Side-chain swaps in an antibody Fv designed against an SOS-response transcriptional repressor

The target was an SOS-response transcriptional repressor, with this sequence: MPYLNLKGEMAKRNVHIEDISKLLDLHRNSVANKINGKSSFSISEAFKIRNAFFAGEDIEYLFKKE

The starting Fv, with its heavy chain (HC) and light chain (LC) each numbered sequentially, was: VH: QVQLQQSGPGLVKPSQTLSLTCAISGDSVSAIKRVWNWIRQSPSRGLEWLGRILYFSHFFNDYALSVKSRITINPDTSKNQFSLQLNSVTPEDTAVYYCARDLNAEIIVFGIWGQGTLVTVSS VL: DIQMTQSPSSLSASVGDRVTITCRASQTIYDELAWYQQKPGKAPKLLIYAASTLQSGVPSRFSGSGSGTDFTLTISSLQPEDFATYYCQQWNLWPTFGQGTKVEIK

Backbone model:
């Protein structure tokens, strides 16, 4: 299942897949697969994303899968 | 190697705007994975994070809730600087103001600090 | 916001003493804690991050421990240059700092 809260917060903040790709040093396709639930973000990756782009947001909220 | 040099007036009258500038050498304000902050320190409140900017596809801003209605942090890429503007100041905004760079973009920890600028808000 | 409470507010110790400073968070911050040293008239200096990781160039007599809500900074053998105020800071949410612990040399 996709990370729906993360996708919503990305839209609100104008955060693009390429921003996350640059942050994590991952290919755009790998990031897209993780966001859409075809693979998972690691705990370390989740904290990096939160700290860079969504500081102050709850990590469990952002990376809730449903 | 990387150095942050602050400038700006040390005295500001109540209701006016506090303006400070942080000049960067040895790095770039628009370098990816760099996070640029303003932090202040006063006897009554201690150390207080105010806000930050960082660049990826564009500049992102984050501001502390306590000052969000009054603060602006802007980059100046041509001068390799970033600024703090704090509107409608009161004597409670009297503090030493620091600019700082995060240790890295992955954690919010301040590895490099400017020299500090005492700003007094007084009639 | 997460409140950070340091203890003690101040202490006096002799050169060579083992000094321990504690920091308590109002909620779990996991290991997301940093320690800073500040000398009068100067900016804070990062000592430790991620609770226990020593920043490059920091003497090995400094160490950090803890997780969750309770954290400790230890100076194994106090030196004259360690006279300063020490601050903890969390980054689990928006960064907040403890109120500081002043270390005075006898």
């Amino acid at each position: 299942m996709p990370y729906l809260n993360l996708k919503g917060e990305m839209a609100k903040r104008n955060v693009h897949i390429e921003d996350i790709s640059k942050l994590l040093d991952l290919h755009r396709n790998s990031v897209a697969n993780k966001i859409n639930g075809k693979s998972s973000f690691s705990i370390s990756e989740a904290f990096k994303i939160r700290n860079a782009f969504f500081a102050g947001e709850d990590i469990e909220y952002l990376f809730k899968k449903e | 190697q990387v150095q942050l040099q602050q400038s700006g007036p040390g005295l500001v009258k109540p209701s006016q705007t506090l303006s400070l500038t942080c000049a960067i050498s040895g790095d770039s304000v628009s370098a990816i994975k760099r996070v640029w902050n303003w932090i202040r320190q006063s006897p009554s409140r201690g150390l207080e994070w105010l806000g930050r900017i960082l660049y990826f596809s564009h500049f992102f801003n984050d501001y502390a809730l306590s000052v969000k209605s009054r603060i602006t942090i802007n980059p100046d890429t041509s001068k390799n600087q970033f600024s703090l503007q704090l509107n409608s100041v009161t004597p409670e905004d009297t503090a030493v103001y620091y600019c700082a760079r995060d240790l890295n973009a992955e954690i919010i920890v301040f590895g490099i600090w400017g020299q500090g600028t005492l700003v007094t808000v007084s009639s | 916001d997460i409140q950070m409470t340091q203890s003690p507010s101040s202490l006096s110790a002799s050169v060579g003493d083992r000094v321990t400073i504690t920091c308590r968070a109002s909620q779990t911050i996991y290991d997301e804690l940093a320690w800073y040293q500040q000398k009068p008239g100067k900016a804070p200096k990062l000592l430790i991050y991620a609770a226990s990781t020593l920043q490059s160039g920091v003497p090995s007599r400094f160490s950090g421990s803890g997780s969750g809500t309770d954290f400790t900074l230890t100076i194994s053998s106090l030196q004259p240059e360690d006279f300063a105020t020490y601050y903890c800071q969390q980054w689990n949410l928006w960064p907040t700092f403890g109120q500081g612990t002043k270390v005075e040399i006898k």

All structures and outcomes were computed rather than measured, with each effect inferred by comparing predicted interfaces.

The first variant combined HC S57N in CDR-H2 with LC L93K in CDR-L3, and it ranked level with the starting design. HC S57 had hydrogen-bonded to target D19 through both its backbone and its side chain, whereas asparagine kept only the backbone bond. LC position 93 merely grazed the target with either residue. The side-chain bond therefore seemed dispensable in this pairing, and the starting design was retained.

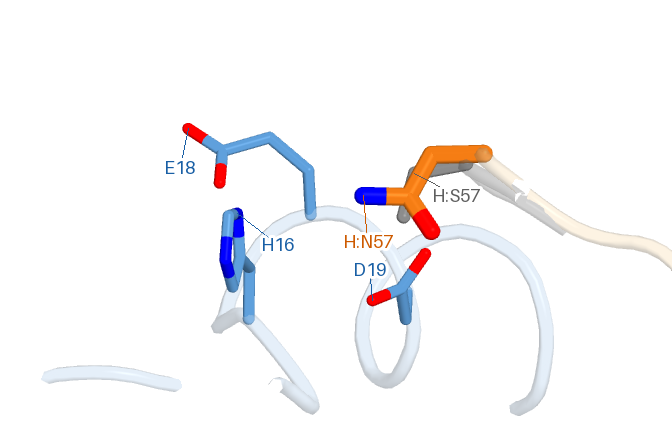
HC S57N near target H16, E18 and D19, with the old side chain in gray, the new one in orange and target residues in blue. Throughout, dashed lines are the polar contacts of just the one model drawn; only those that persist from model to model count as bonds in the text.

HC E106T, in CDR-H3, ranked far worse. The glutamate had lain against target K48, formed a salt bridge with it and made a backbone hydrogen bond to target N51. With threonine, the complex could not be modelled reliably. A short, branched, neutral side chain was probably a poor partner for the lysine.

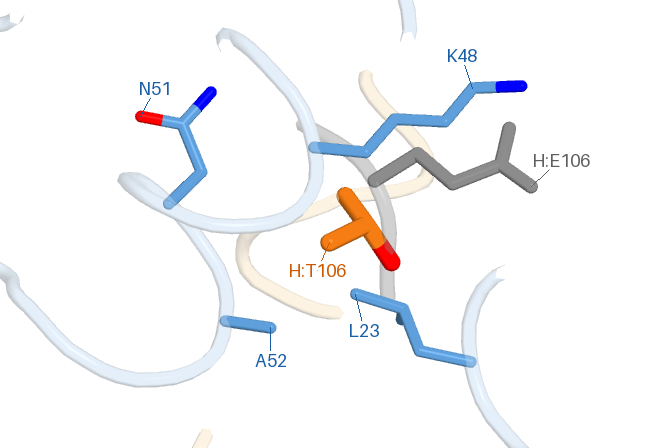
HC E106T with target L23, K48, N51 and A52.

Pairing HC S57A with LC L93Y was strongly disfavored by the calculation. No dependable binding geometry emerged. Alanine removed the polar group facing target D19, while tyrosine added bulk at the edge of the interface near target R50 and G56. Either could have been responsible.

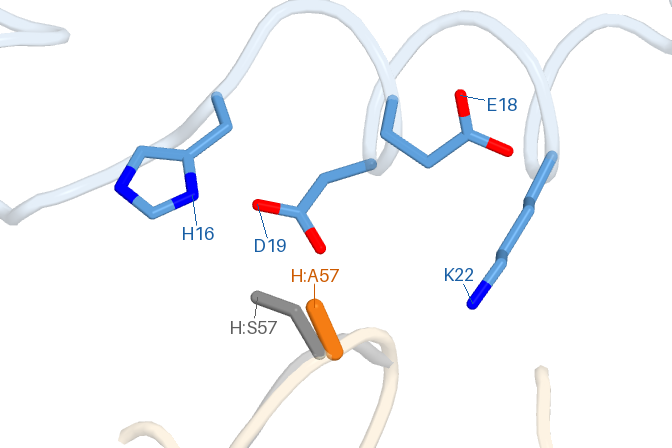
HC S57A with target H16, E18, D19 and K22.

On its own, HC S57R underperformed by a wide margin in silico. Although arginine might have been expected to pair with target E18 or D19, the Fv had no convincing placement. The site where serine had bonded to D19 may have been too tight for so long a side chain.

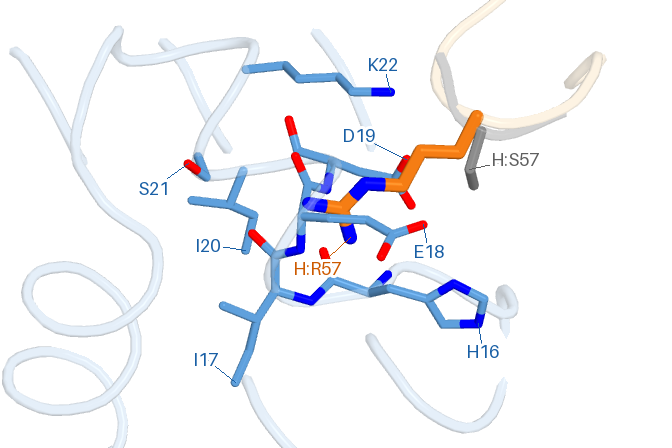
HC S57R, laid onto the earlier design's pose, with target residues H16 through K22.

The CDR-H3 swap HC I107L left the ranking essentially unchanged and was not kept. Both isomers only brushed target N51, so their different branching probably mattered little.

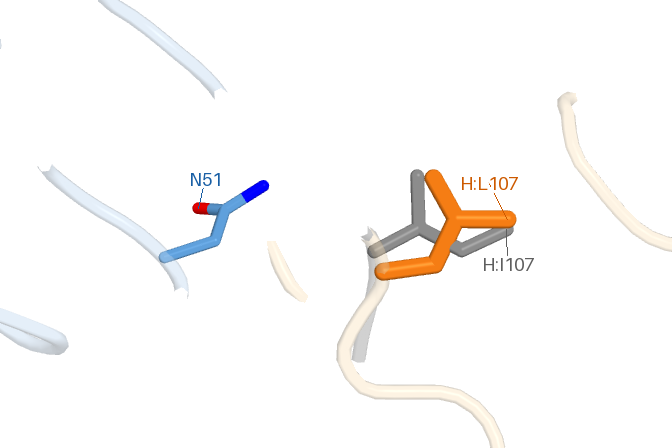
HC I107L beside target N51.

LC E32M, in CDR-L1, ranked far better and became the best design so far. The glutamate had formed a salt bridge with target R50. Methionine gave this up and rested instead against F47, on the same target helix. A flexible, nonpolar side chain suits an aromatic ring, and covering this one was apparently worth more than an ion pair that had to compete with water.

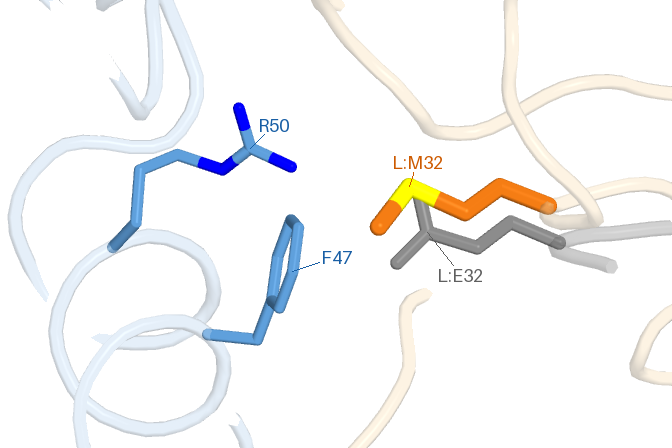
LC E32M with target F47 and R50.

On this new background, HC F56P with LC L93Q ranked far worse. In CDR-H2, HC F56 had nestled among target D19, K22, L23 and F53, but proline reached only D19 and F53. Nearby, HC H58 lost its contact with target N14. LC L93, which now lay against target G56, gave way to a glutamine that scarcely reached target A55. Losing the aromatic ring and constraining the loop with proline plausibly hurt, although the two swaps were not separated.

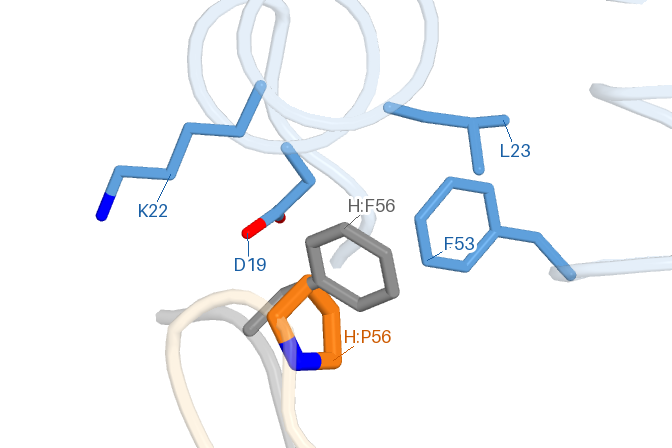
HC F56P with target D19, K22, L23 and F53.

HC S57T together with LC L93G outperformed the best design so far in silico, and both swaps were carried forward. Threonine preserved the serine's hydrogen bonds to target D19 and added packing against E18 and D19, as its extra methyl group would allow. Glycine gave up the leucine's contact with target G56. Elsewhere, HC H58 gained a hydrogen bond to the backbone of target N14 and LC Y30 settled against target F47, while LC N92 lost its backbone bond to target R50. These shifts suggested a small readjustment across both chains, and neither swap could be credited alone.

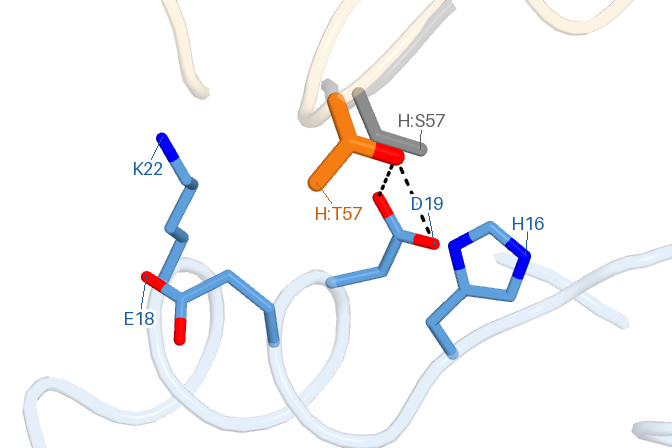
HC S57T with target H16, E18, D19 and K22.

The combination of HC H58K and HC E106R was disfavored by the calculation. The lysine still touched target N14 but lacked the histidine's hydrogen bond. HC E106 had by this stage kept its packing on target K48 and its backbone bond to N51, without the salt bridge. Arginine retained these contacts, bonded to the backbone of target L23 and paired with target D25, yet it also put a positive charge beside K48. HC K33 traded packing on target L23 for a bond to the K22 backbone. Charge repulsion or the lost histidine bond may have outweighed the additions.

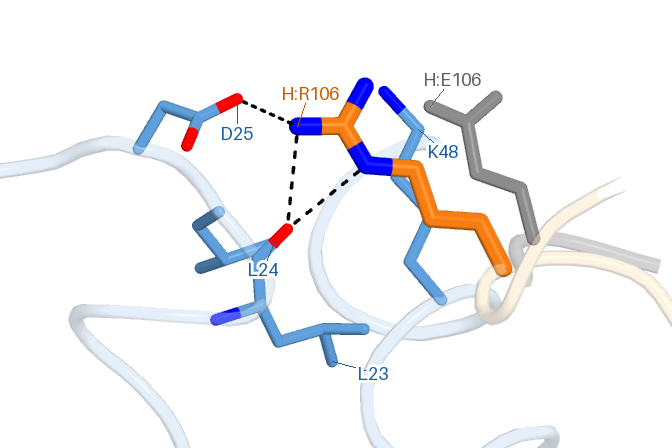
HC E106R with target L23, L24, D25 and K48.

A variant carrying HC R52L in CDR-H2 and HC I108Y in CDR-H3 ranked worse. HC R52 had donated hydrogen bonds to the backbone of target N51 and A52, near the end of a helix, and leucine made no lasting contact. Tyrosine extended the isoleucine's packing on target N51 to A55, and HC I107 moved against N51 and A52. However, HC F60 and the framework residue HC D62 lost their contacts with target R13, and HC E106 came away from target K48. The added packing apparently did not make up for these losses.

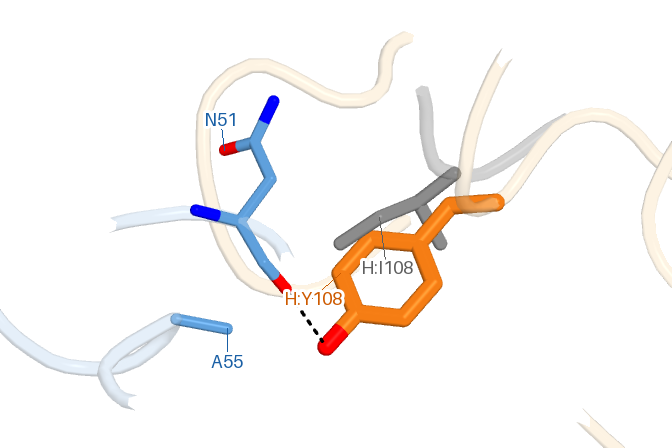
HC I108Y with target N51 and A55.

At the same positions, HC R52Y with HC I108V underperformed severely in silico. Tyrosine bonded to the backbone of target A52 but not N51, and the smaller valine hardly reached N51. HC E106 also lost its backbone bond to N51, and HC F60 again left target R13. The weakened contacts around N51 offered a likely explanation, though not one attributable to either swap alone.

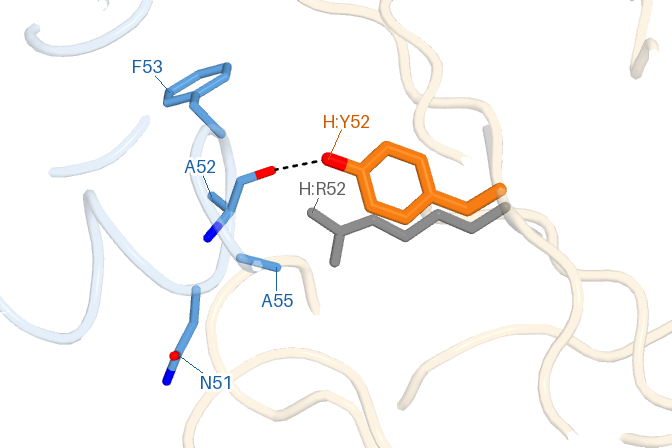
HC R52Y with target N51, A52, F53 and A55.

HC I32T in CDR-H1 and LC Y30K in CDR-L1 together made no appreciable difference to the ranking and were not adopted. Threonine lay against target K22 as isoleucine had, while lysine lost most of the tyrosine's contact with target F47. That contact may have been secondary while LC M32 was present.

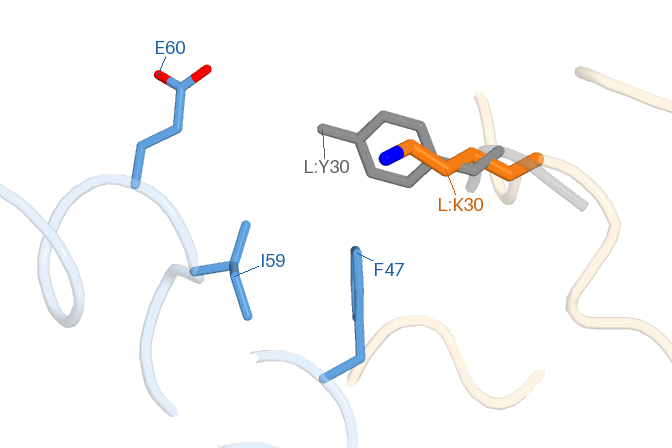
LC Y30K with target F47, I59 and E60.

Introducing HC F56D and HC N61D, both in CDR-H2, was heavily disfavored by the calculation. No trustworthy model of the complex resulted. HC N61 had made a backbone hydrogen bond to target R13, which aspartate could in principle preserve. Replacing HC F56, by contrast, put a negative charge into a site lined by target L23 and F53 and flanked by the acidic D19. That swap was the likelier cause, though it was not tested alone.

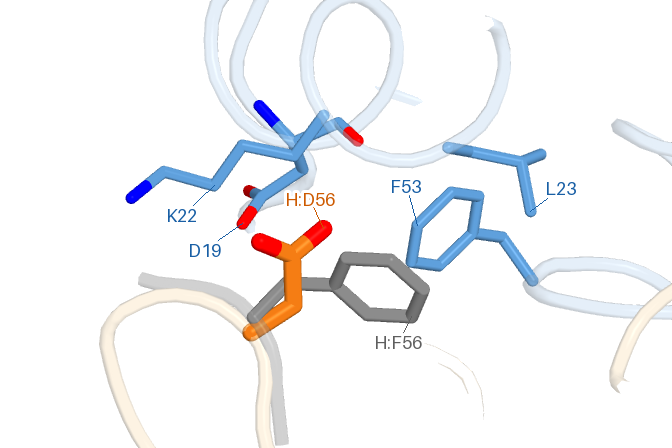
HC F56D, laid onto the earlier design's pose, with target D19, K22, L23 and F53.

HC F59H in CDR-H2 with HC E106D ranked better, and this variant became the best design so far. Neither residue at HC position 59 made a persistent contact with the target. Aspartate, shorter than glutamate but still acidic, kept the packing on target K48 and the backbone bond to N51. HC L54 gained contact with target F53. HC K33 left target L23 and its salt bridge with D25 to pack on K22 and bond to its backbone, while HC I32 lost touch with K22. The HC loops may have seated more snugly, but the contacts did not reveal which swap helped.

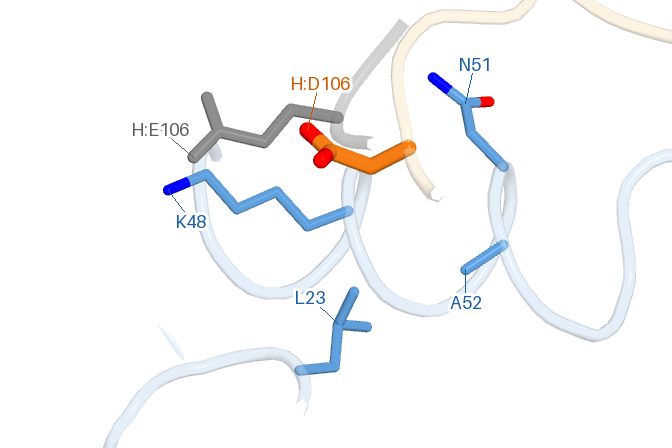
HC E106D with target L23, K48, N51 and A52.

With HC Y55F, in CDR-H2, the calculation showed no clear preference, and tyrosine was retained. Neither ring engaged the target consistently, so the hydroxyl group appeared to matter little.

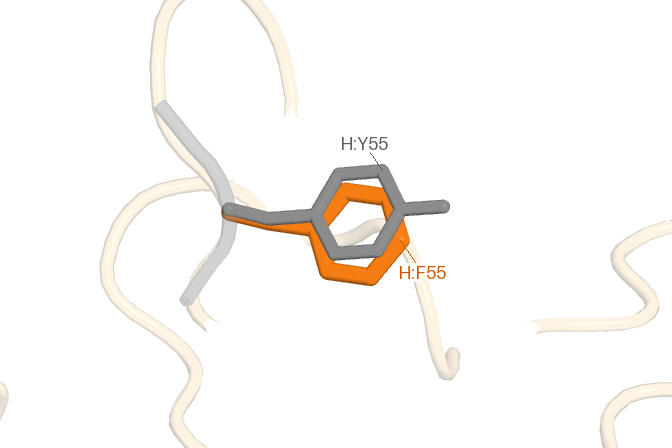
HC Y55F, with no target residue close enough to be drawn.

The best design overall carried HC S57T, F59H and E106D with LC E32M and L93G. It ranked far better than the starting design, and its interface was predicted with confidence. Its sequence was: VH: QVQLQQSGPGLVKPSQTLSLTCAISGDSVSAIKRVWNWIRQSPSRGLEWLGRILYFTHHFNDYALSVKSRITINPDTSKNQFSLQLNSVTPEDTAVYYCARDLNADIIVFGIWGQGTLVTVSS VL: DIQMTQSPSSLSASVGDRVTITCRASQTIYDMLAWYQQKPGKAPKLLIYAASTLQSGVPSRFSGSGSGTDFTLTISSLQPEDFATYYCQQWNGWPTFGQGTKVEIK

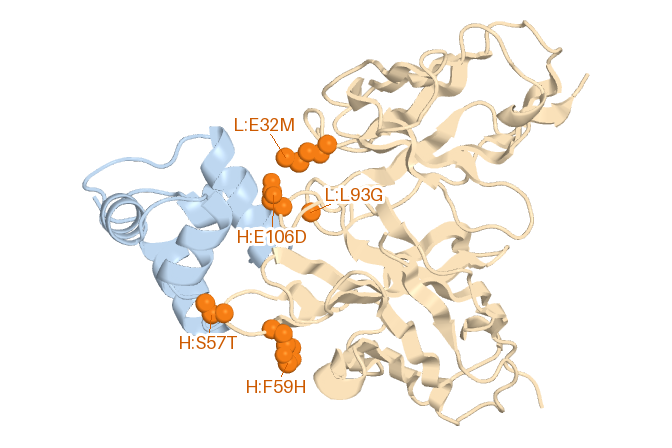
The final complex, with the target in pale blue, the binder in pale orange and side chains that differ from the start as orange spheres.

Taken together, the predictions favored an interface built largely on CDR-H2. The best design kept aromatic HC F56 among target D19, K22, L23 and F53, with HC L54 and F60 also covering F53. Beside target D19, HC position 57 was best served by a small polar residue, with threonine in the top design and serine or asparagine workable. Hydrogen bonds to the target backbone came from HC R52 at A52, HC H58 at N14 and HC K33 at K22, and HC D62 paired with target R13. HC R52 stayed despite its closeness to the like-charged R13, since both variants replacing it ranked worse.

On the neighboring helix, the predictions favored an acidic residue at HC position 106, next to target K48, and methionine at LC position 32, against target F47. That methionine gave the only large gain traceable to a single swap. LC W91, N92 and W94 completed the interface at target N51, R50 and A55–G56, respectively, while HC positions 55 and 107 tolerated conservative changes. The calculations argued against arginine at HC 57 and threonine at HC 106. From paired swaps only, they also cautioned against proline or aspartate at HC 56, alanine at HC 57 and a positive charge beside target K48.